Student: The target is a HicB family protein from Peribacillus deserti: MGGEQMPFYQFYALVEPREDAFFVKFPDIKSCFAEGKTRTEAVTLAEDTLGAYLSFCEDERTEIPEPSSESDIEVIQGTSLVQVQVNTDQYKGRTP

The starting minibinder is: MGFILYLESQVRNYVKKGDKKKAKELIRDFKRIAENVDDEEIKKIYKDFIDALEEVIDIDPNDVEKIDEIAKKYLKKMMKLQ

Tutor: All structures and binding outcomes here are computed, not measured.

Student: If the starting design acquires F3M/F30Y, which way does predicted binding move?

Tutor: Upward, most likely. The start has no reliable pose, whereas now flexible M3 in helix 1 rests against target F33 and A34. Y30 in helix 2 makes no lasting contact. This candidate becomes the template, the design that further swaps build on.

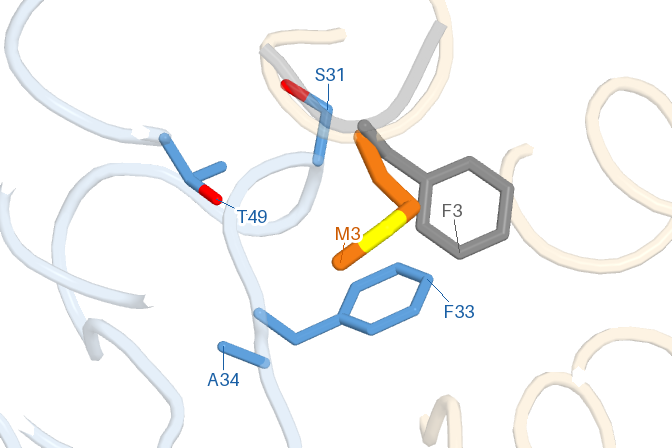
F3M near target S31, F33, A34 and T49, with the old side chain gray, the new orange and target residues blue. The close-ups each come from a single predicted structure, whose polar contacts are dashed; the text follows the consensus of the predictions, so the two can differ.

Student: Is the I33H/N36H/I42Y candidate predicted to bind more strongly?

Tutor: Yes, it appears to, in a shifted pose. In helix 2, H33 gives up isoleucine's packing on target F23 and F33 but hydrogen-bonds to target D20. H36 keeps asparagine's contacts with target R18 and F23 and adds a hydrogen bond to target E35. In helix 3, Y42 extends its reach from target K30 to S31. The polar rings may suit these partly charged surroundings. All three carry forward.

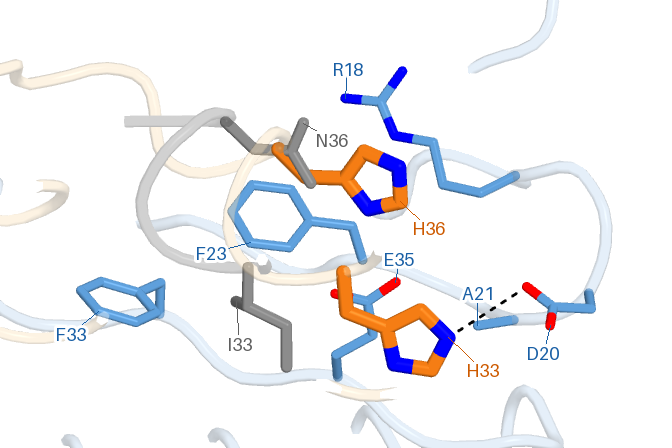
I33H/N36H with target R18, D20, A21, F23, F33 and E35.

Student: Describe how Y6A/D29Q/A34V binds compared with the template.

Tutor: Far more weakly, by prediction, with no dependable pose. Y6 in helix 1 hydrogen-bonds to target E41 and lies against target L45, so alanine may remove an anchor. In helix 2, relieving D29's likely repulsion with target D20 and enlarging the noncontacting A34 do not compensate. The template stays.

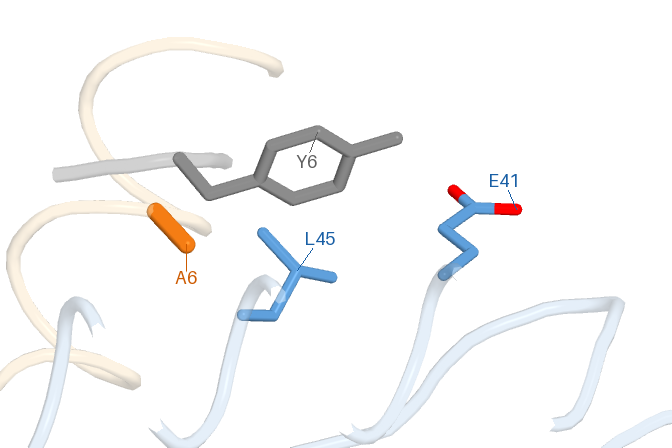
Y6A with target E41 and L45.

Student: Rate E8W/H33A/Y46F as a modification to binding.

Tutor: Highly beneficial, in the model. W8 in helix 1 lies against target P96, a good partner for an aromatic ring, where glutamate had no stable contact. A33 loses the bond to target D20 but sits against target F33 and E35, perhaps allowing a closer approach. F46 in helix 3 keeps target F33 and adds S31. The pose shifts, and binder M1 and G2 form backbone hydrogen bonds with target S31. This is the new template.

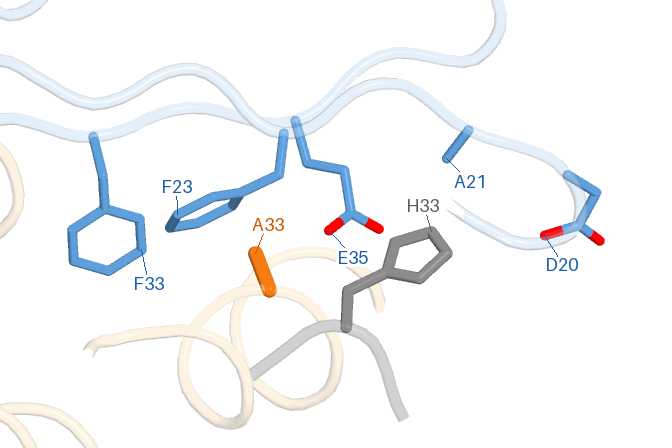
H33A with target D20, A21, F23, F33 and E35.

Student: True or false: with A34L/Q82L, the binder no longer binds as well as the template.

Tutor: True, it is predicted to bind less well. L34 only grazes target F33, as alanine does, and the terminal residue 82 trades a glancing contact with target Y53 for one with T62. The leucines bury little at the interface, and binder H36 loses its bond to target E35. Neither swap is kept.

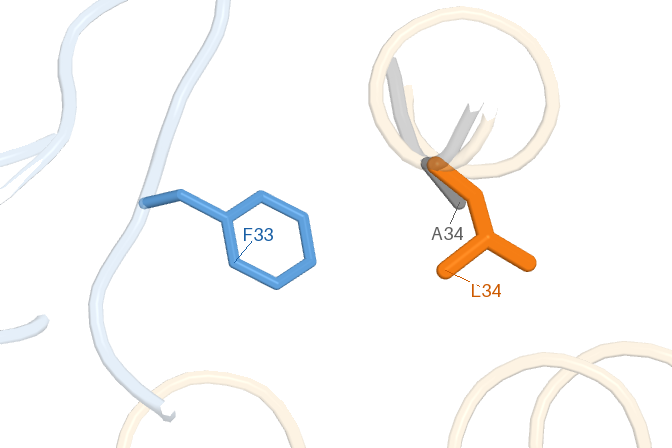
A34L with target F33.

Student: Suppose the template acquires Y6E/Y42D. Where does binding go?

Tutor: Sharply downward, most likely. Y6 covers target L45, D48 and T49, while E6 just brushes target F33. D42 loses tyrosine's packing on target K30 and S31. The pose moves, and the bonds from binder M1 and G2 to target S31 disappear. Acids probably replace these rings poorly, especially near target D48. Both are dropped.

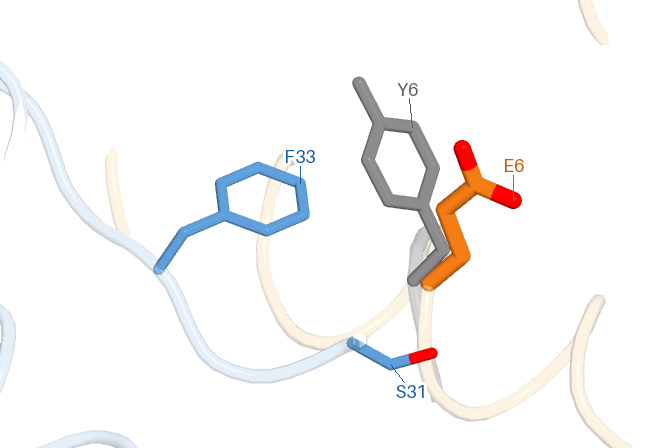
Y6E with target S31 and F33, the old binder laid onto the new pose.

Student: On the present template, is Y6A/D29Q/A34V predicted to bind more strongly?

Tutor: Yes, much more strongly. A6 stays against target D48 and T49, and nearby binder S9 gains a hydrogen bond to target R94. Q29 hydrogen-bonds to target E41 and the backbone of E35, where aspartate had no steady partner. V34 packs against target F33, which alanine only skims. These same swaps fared badly earlier, so the intervening changes matter, perhaps because the shifted pose no longer relies on Y6. All three join the template.

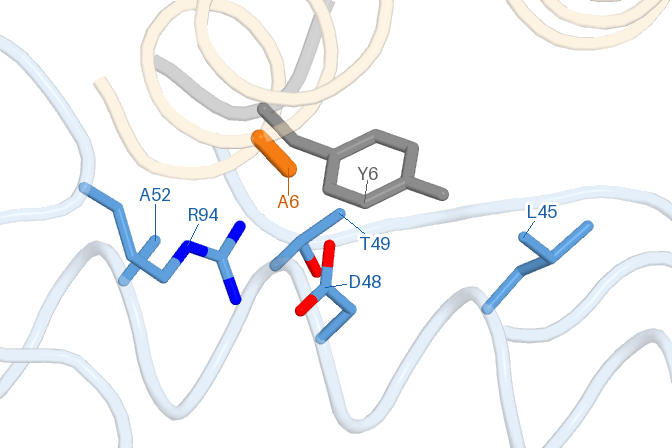
Y6A with target L45, D48, T49, A52 and R94.

Student: How does G2W/W8Y/V34F compare with the template?

Tutor: It is expected to bind far more weakly, and no trustworthy pose emerges. G2 in helix 1 bonds to target S31 through its backbone, probably leaving little room for tryptophan. Y8 may cover target T95 and P96 less well than W8, and F34 may crowd target F33. The template stands.

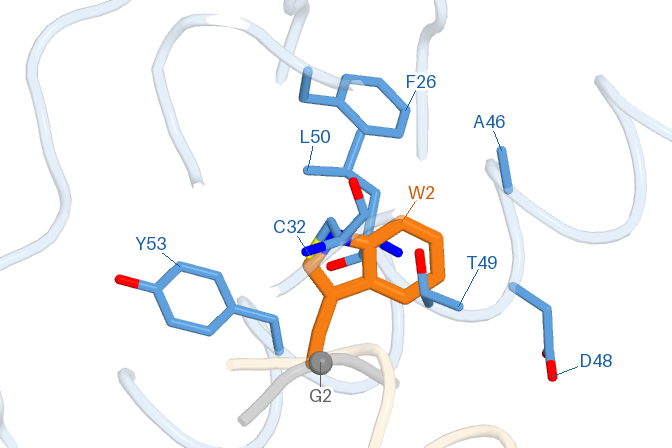
G2W with target F26, C32, A46, D48, T49, L50 and Y53, the variant laid onto the earlier pose.

Student: How would you rate L5Y/Y30F/R32A?

Tutor: Very harmful, most likely. Y5 in helix 1 keeps leucine's contacts with target A52 and F56 and adds T95. Residue 30 moves from target A34 and T49 to L45, while residue 32 in helix 2 remains marginal. Binder A6 loses target D48 and S9 loses target R94, suggesting that the larger ring displaces helix 1. None is kept.

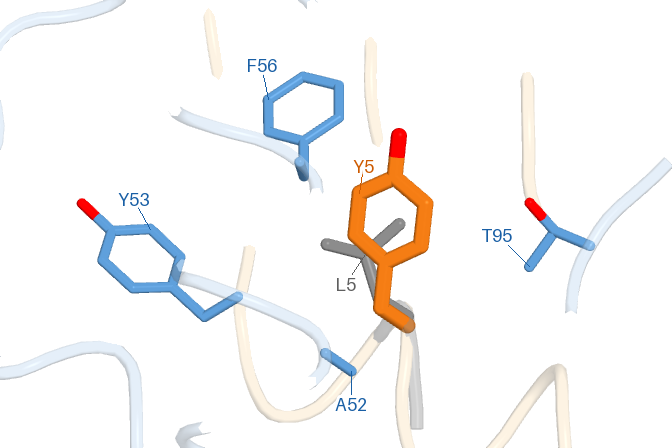
L5Y with target A52, Y53, F56 and T95.

Student: True or false: M1Q/A6K/W8L weakens binding.

Tutor: True, and greatly, according to the prediction. At the N-terminus, Q1 still touches target F56 but loses the backbone bond to target S31. K6 touches target D48 without a salt bridge and loses target T49. L8 leaves target T95 and P96, probably lacking tryptophan's breadth. We keep the template.

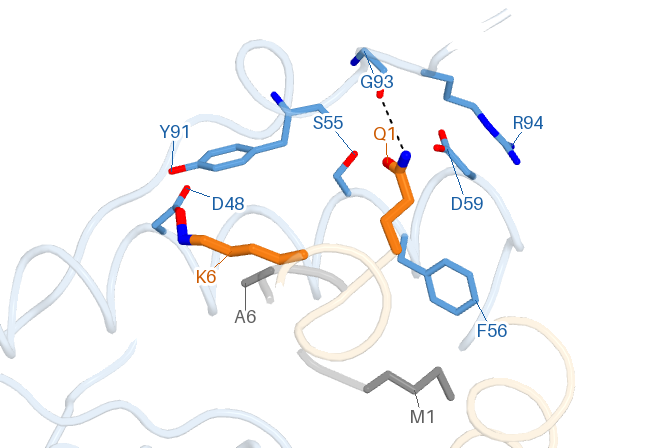
A6K/M1Q with target D48, S55, F56, D59, Y91, G93 and R94.

Student: With Y30F/E41K/Y42I, which direction would binding move?

Tutor: Steeply downward, most likely. F30 loses tyrosine's contacts with target A34 and T49, and the shorter I42 hardly reaches target K30. Binder residue 41 in helix 3 has no steady partner with either charge. Lost packing is a plausible cause, and the candidate is set aside.

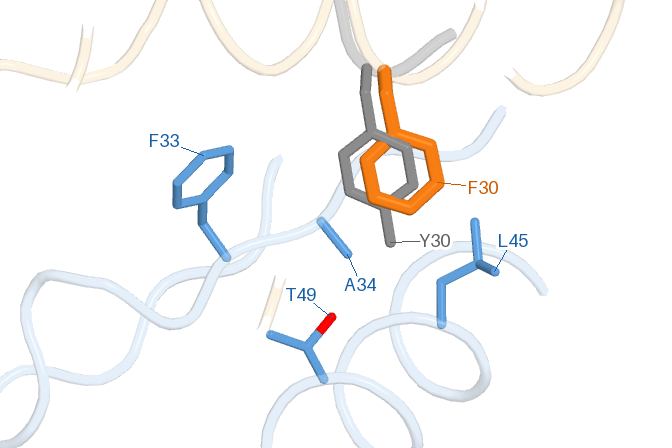
Y30F with target F33, A34, L45 and T49.

Student: Is M1Q/M3S/H36L predicted to bind more strongly?

Tutor: No, it appears far weaker. Q1 exchanges target F56 for Y53, S3 adds hydrogen bonds to the backbone of target S31 and F33, and L36 retains target R18 and F23. Those bonds may not repay the loss of two greasy methionines, and binder S9 also leaves target R94. The template is unchanged.

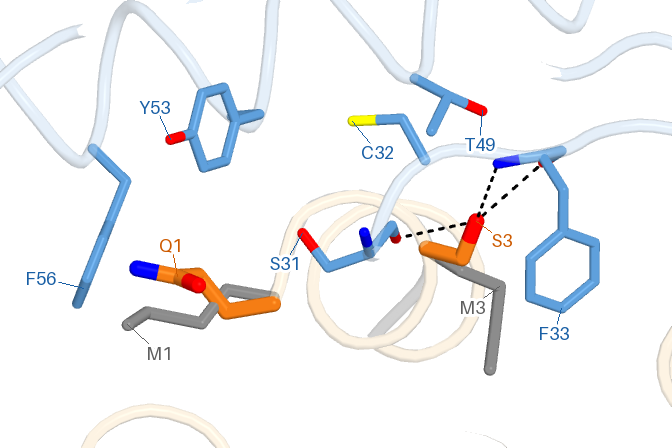
M1Q/M3S with target S31, C32, F33, T49, Y53 and F56.

Student: Describe binding with Q29R/Y42E/F46H.

Tutor: It is modelled as much weaker than the template's. R29 forms a salt bridge with target E41, but loses glutamine's bond to the backbone of target E35 and nears the positive target K37. E42 loses target K30 despite their opposite charges, and H46 scarcely meets target F33. Charge pairing seems a poor exchange for fit here, so these go no further.

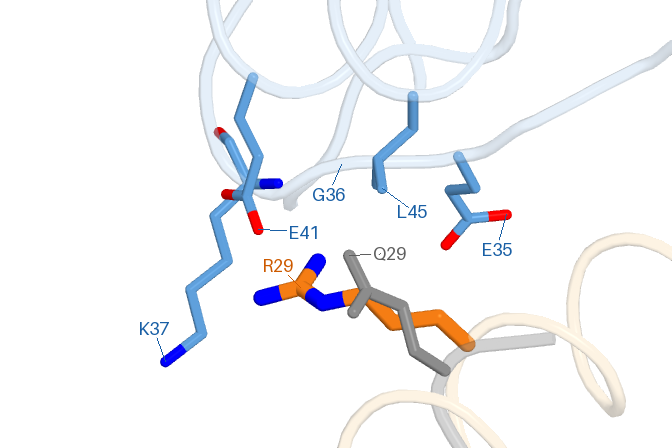
Q29R with target E35, G36, K37, E41 and L45.

Student: Rate M1Q/G2N/Y30F.

Tutor: Strongly harmful, by prediction, and the pose is different. N2 retains the backbone bond to target S31, but Q1 loses its own along with its packing on target F56, and F30 has no lasting contact. Altering the snug N-terminus may unseat the binder. The template stays.

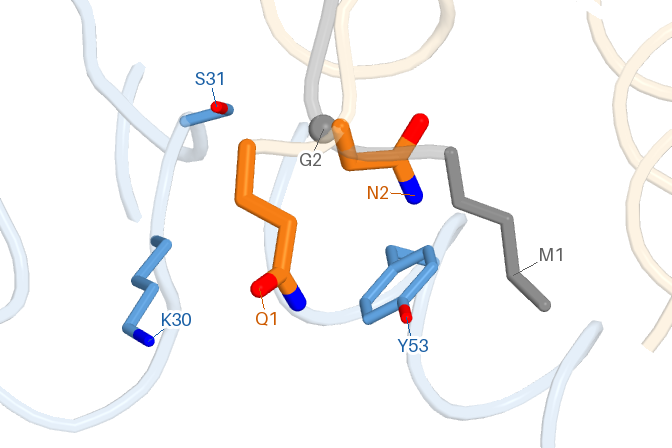
G2N/M1Q with target K30, S31 and Y53, the old binder laid onto the new pose.

Student: True or false: with K21R/Y30F/F46H, the binder no longer binds as well.

Tutor: False; it is predicted to bind about as well. Residue 21 in helix 2 has no steady target contact either way. F30 preserves the packing on target A34 and T49, and H46 that on target S31 and F33. Both rings can therefore be tolerated, and neither should take sole blame for earlier losses. Without a gain, the template remains.

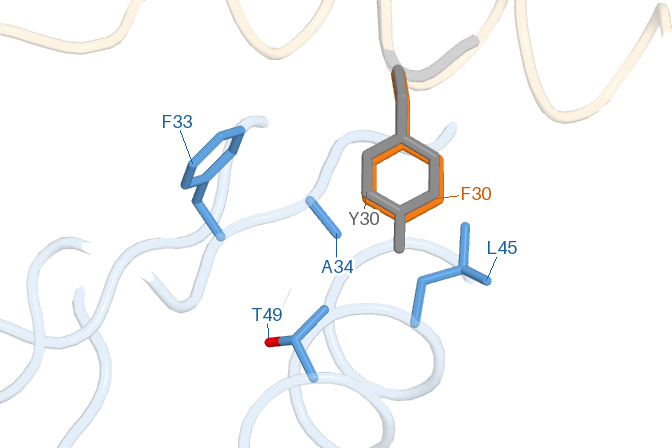
Y30F with target F33, A34, L45 and T49.

Student: If the template acquires M1F/F46L/M79K, where does binding move?

Tutor: Far downward, most likely. F1 touches target Y53 and F56 but loses the backbone bond to target S31. L46 only skims target F33, perhaps for want of a flat ring, and K79 in helix 4 loses methionine's faint contact with target F56. Binder S9 and Q10 also lose hydrogen bonds to target R94 and D48. The swaps are discarded.

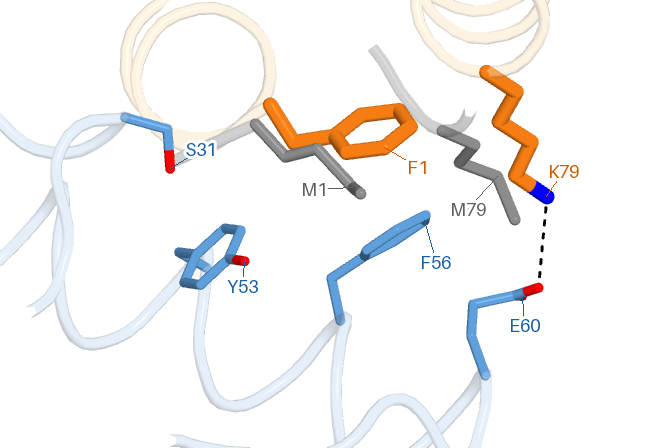
M1F/M79K with target S31, Y53, F56 and E60.

Student: Which design is best overall?

Tutor: The template completed by Y6A/D29Q/A34V, which has a confident modelled interface and is predicted to bind far better than the start: MGMILALWSQVRNYVKKGDKKKAKELIRQYKRAVEHVDDEEYKKIFKDFIDALEEVIDIDPNDVEKIDEIAKKYLKKMMKLQ

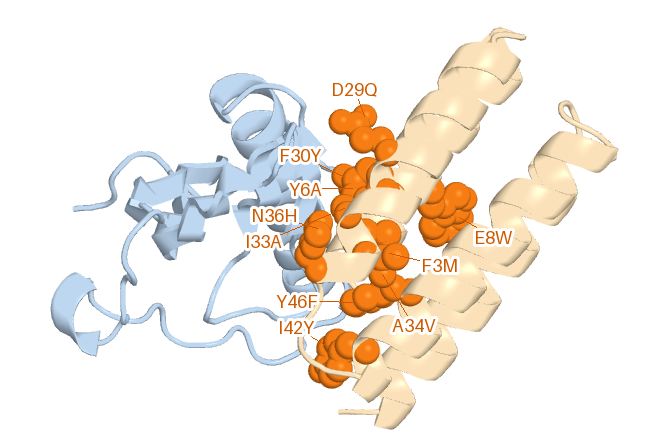
The final complex, target pale blue and binder pale orange, with side chains that differ from the start as orange spheres.

Student: What does this target want from a binder?

Tutor: The swaps come in groups, so individual preferences are inferences. The predictions favor surrounding target F33 with binder M3, small A33, V34 and a ring at 46. They favor an M1-G2-M3 backbone bonded to target S31, with M1 and L5 against target F56.

Along helix 1, they favor small A6 by target D48 and T49, broad W8 on target T95 and P96, and polar S9 and Q10 for target R94 and D48. Elsewhere, neutral Q29 bonds to target E35 and E41, an aromatic at 30 covers target A34 and T49, H36 meets target R18 and F23, and Y42 rests on target K30. Binder D38 and D39 add salt bridges to target K25 and K30.

They disfavor combinations that replace M1 or W8, enlarge 2 or 5, put charge at 6, or remove the ring at 42. These preferences depend on context, since the same swaps can be predicted to hurt one template and help another.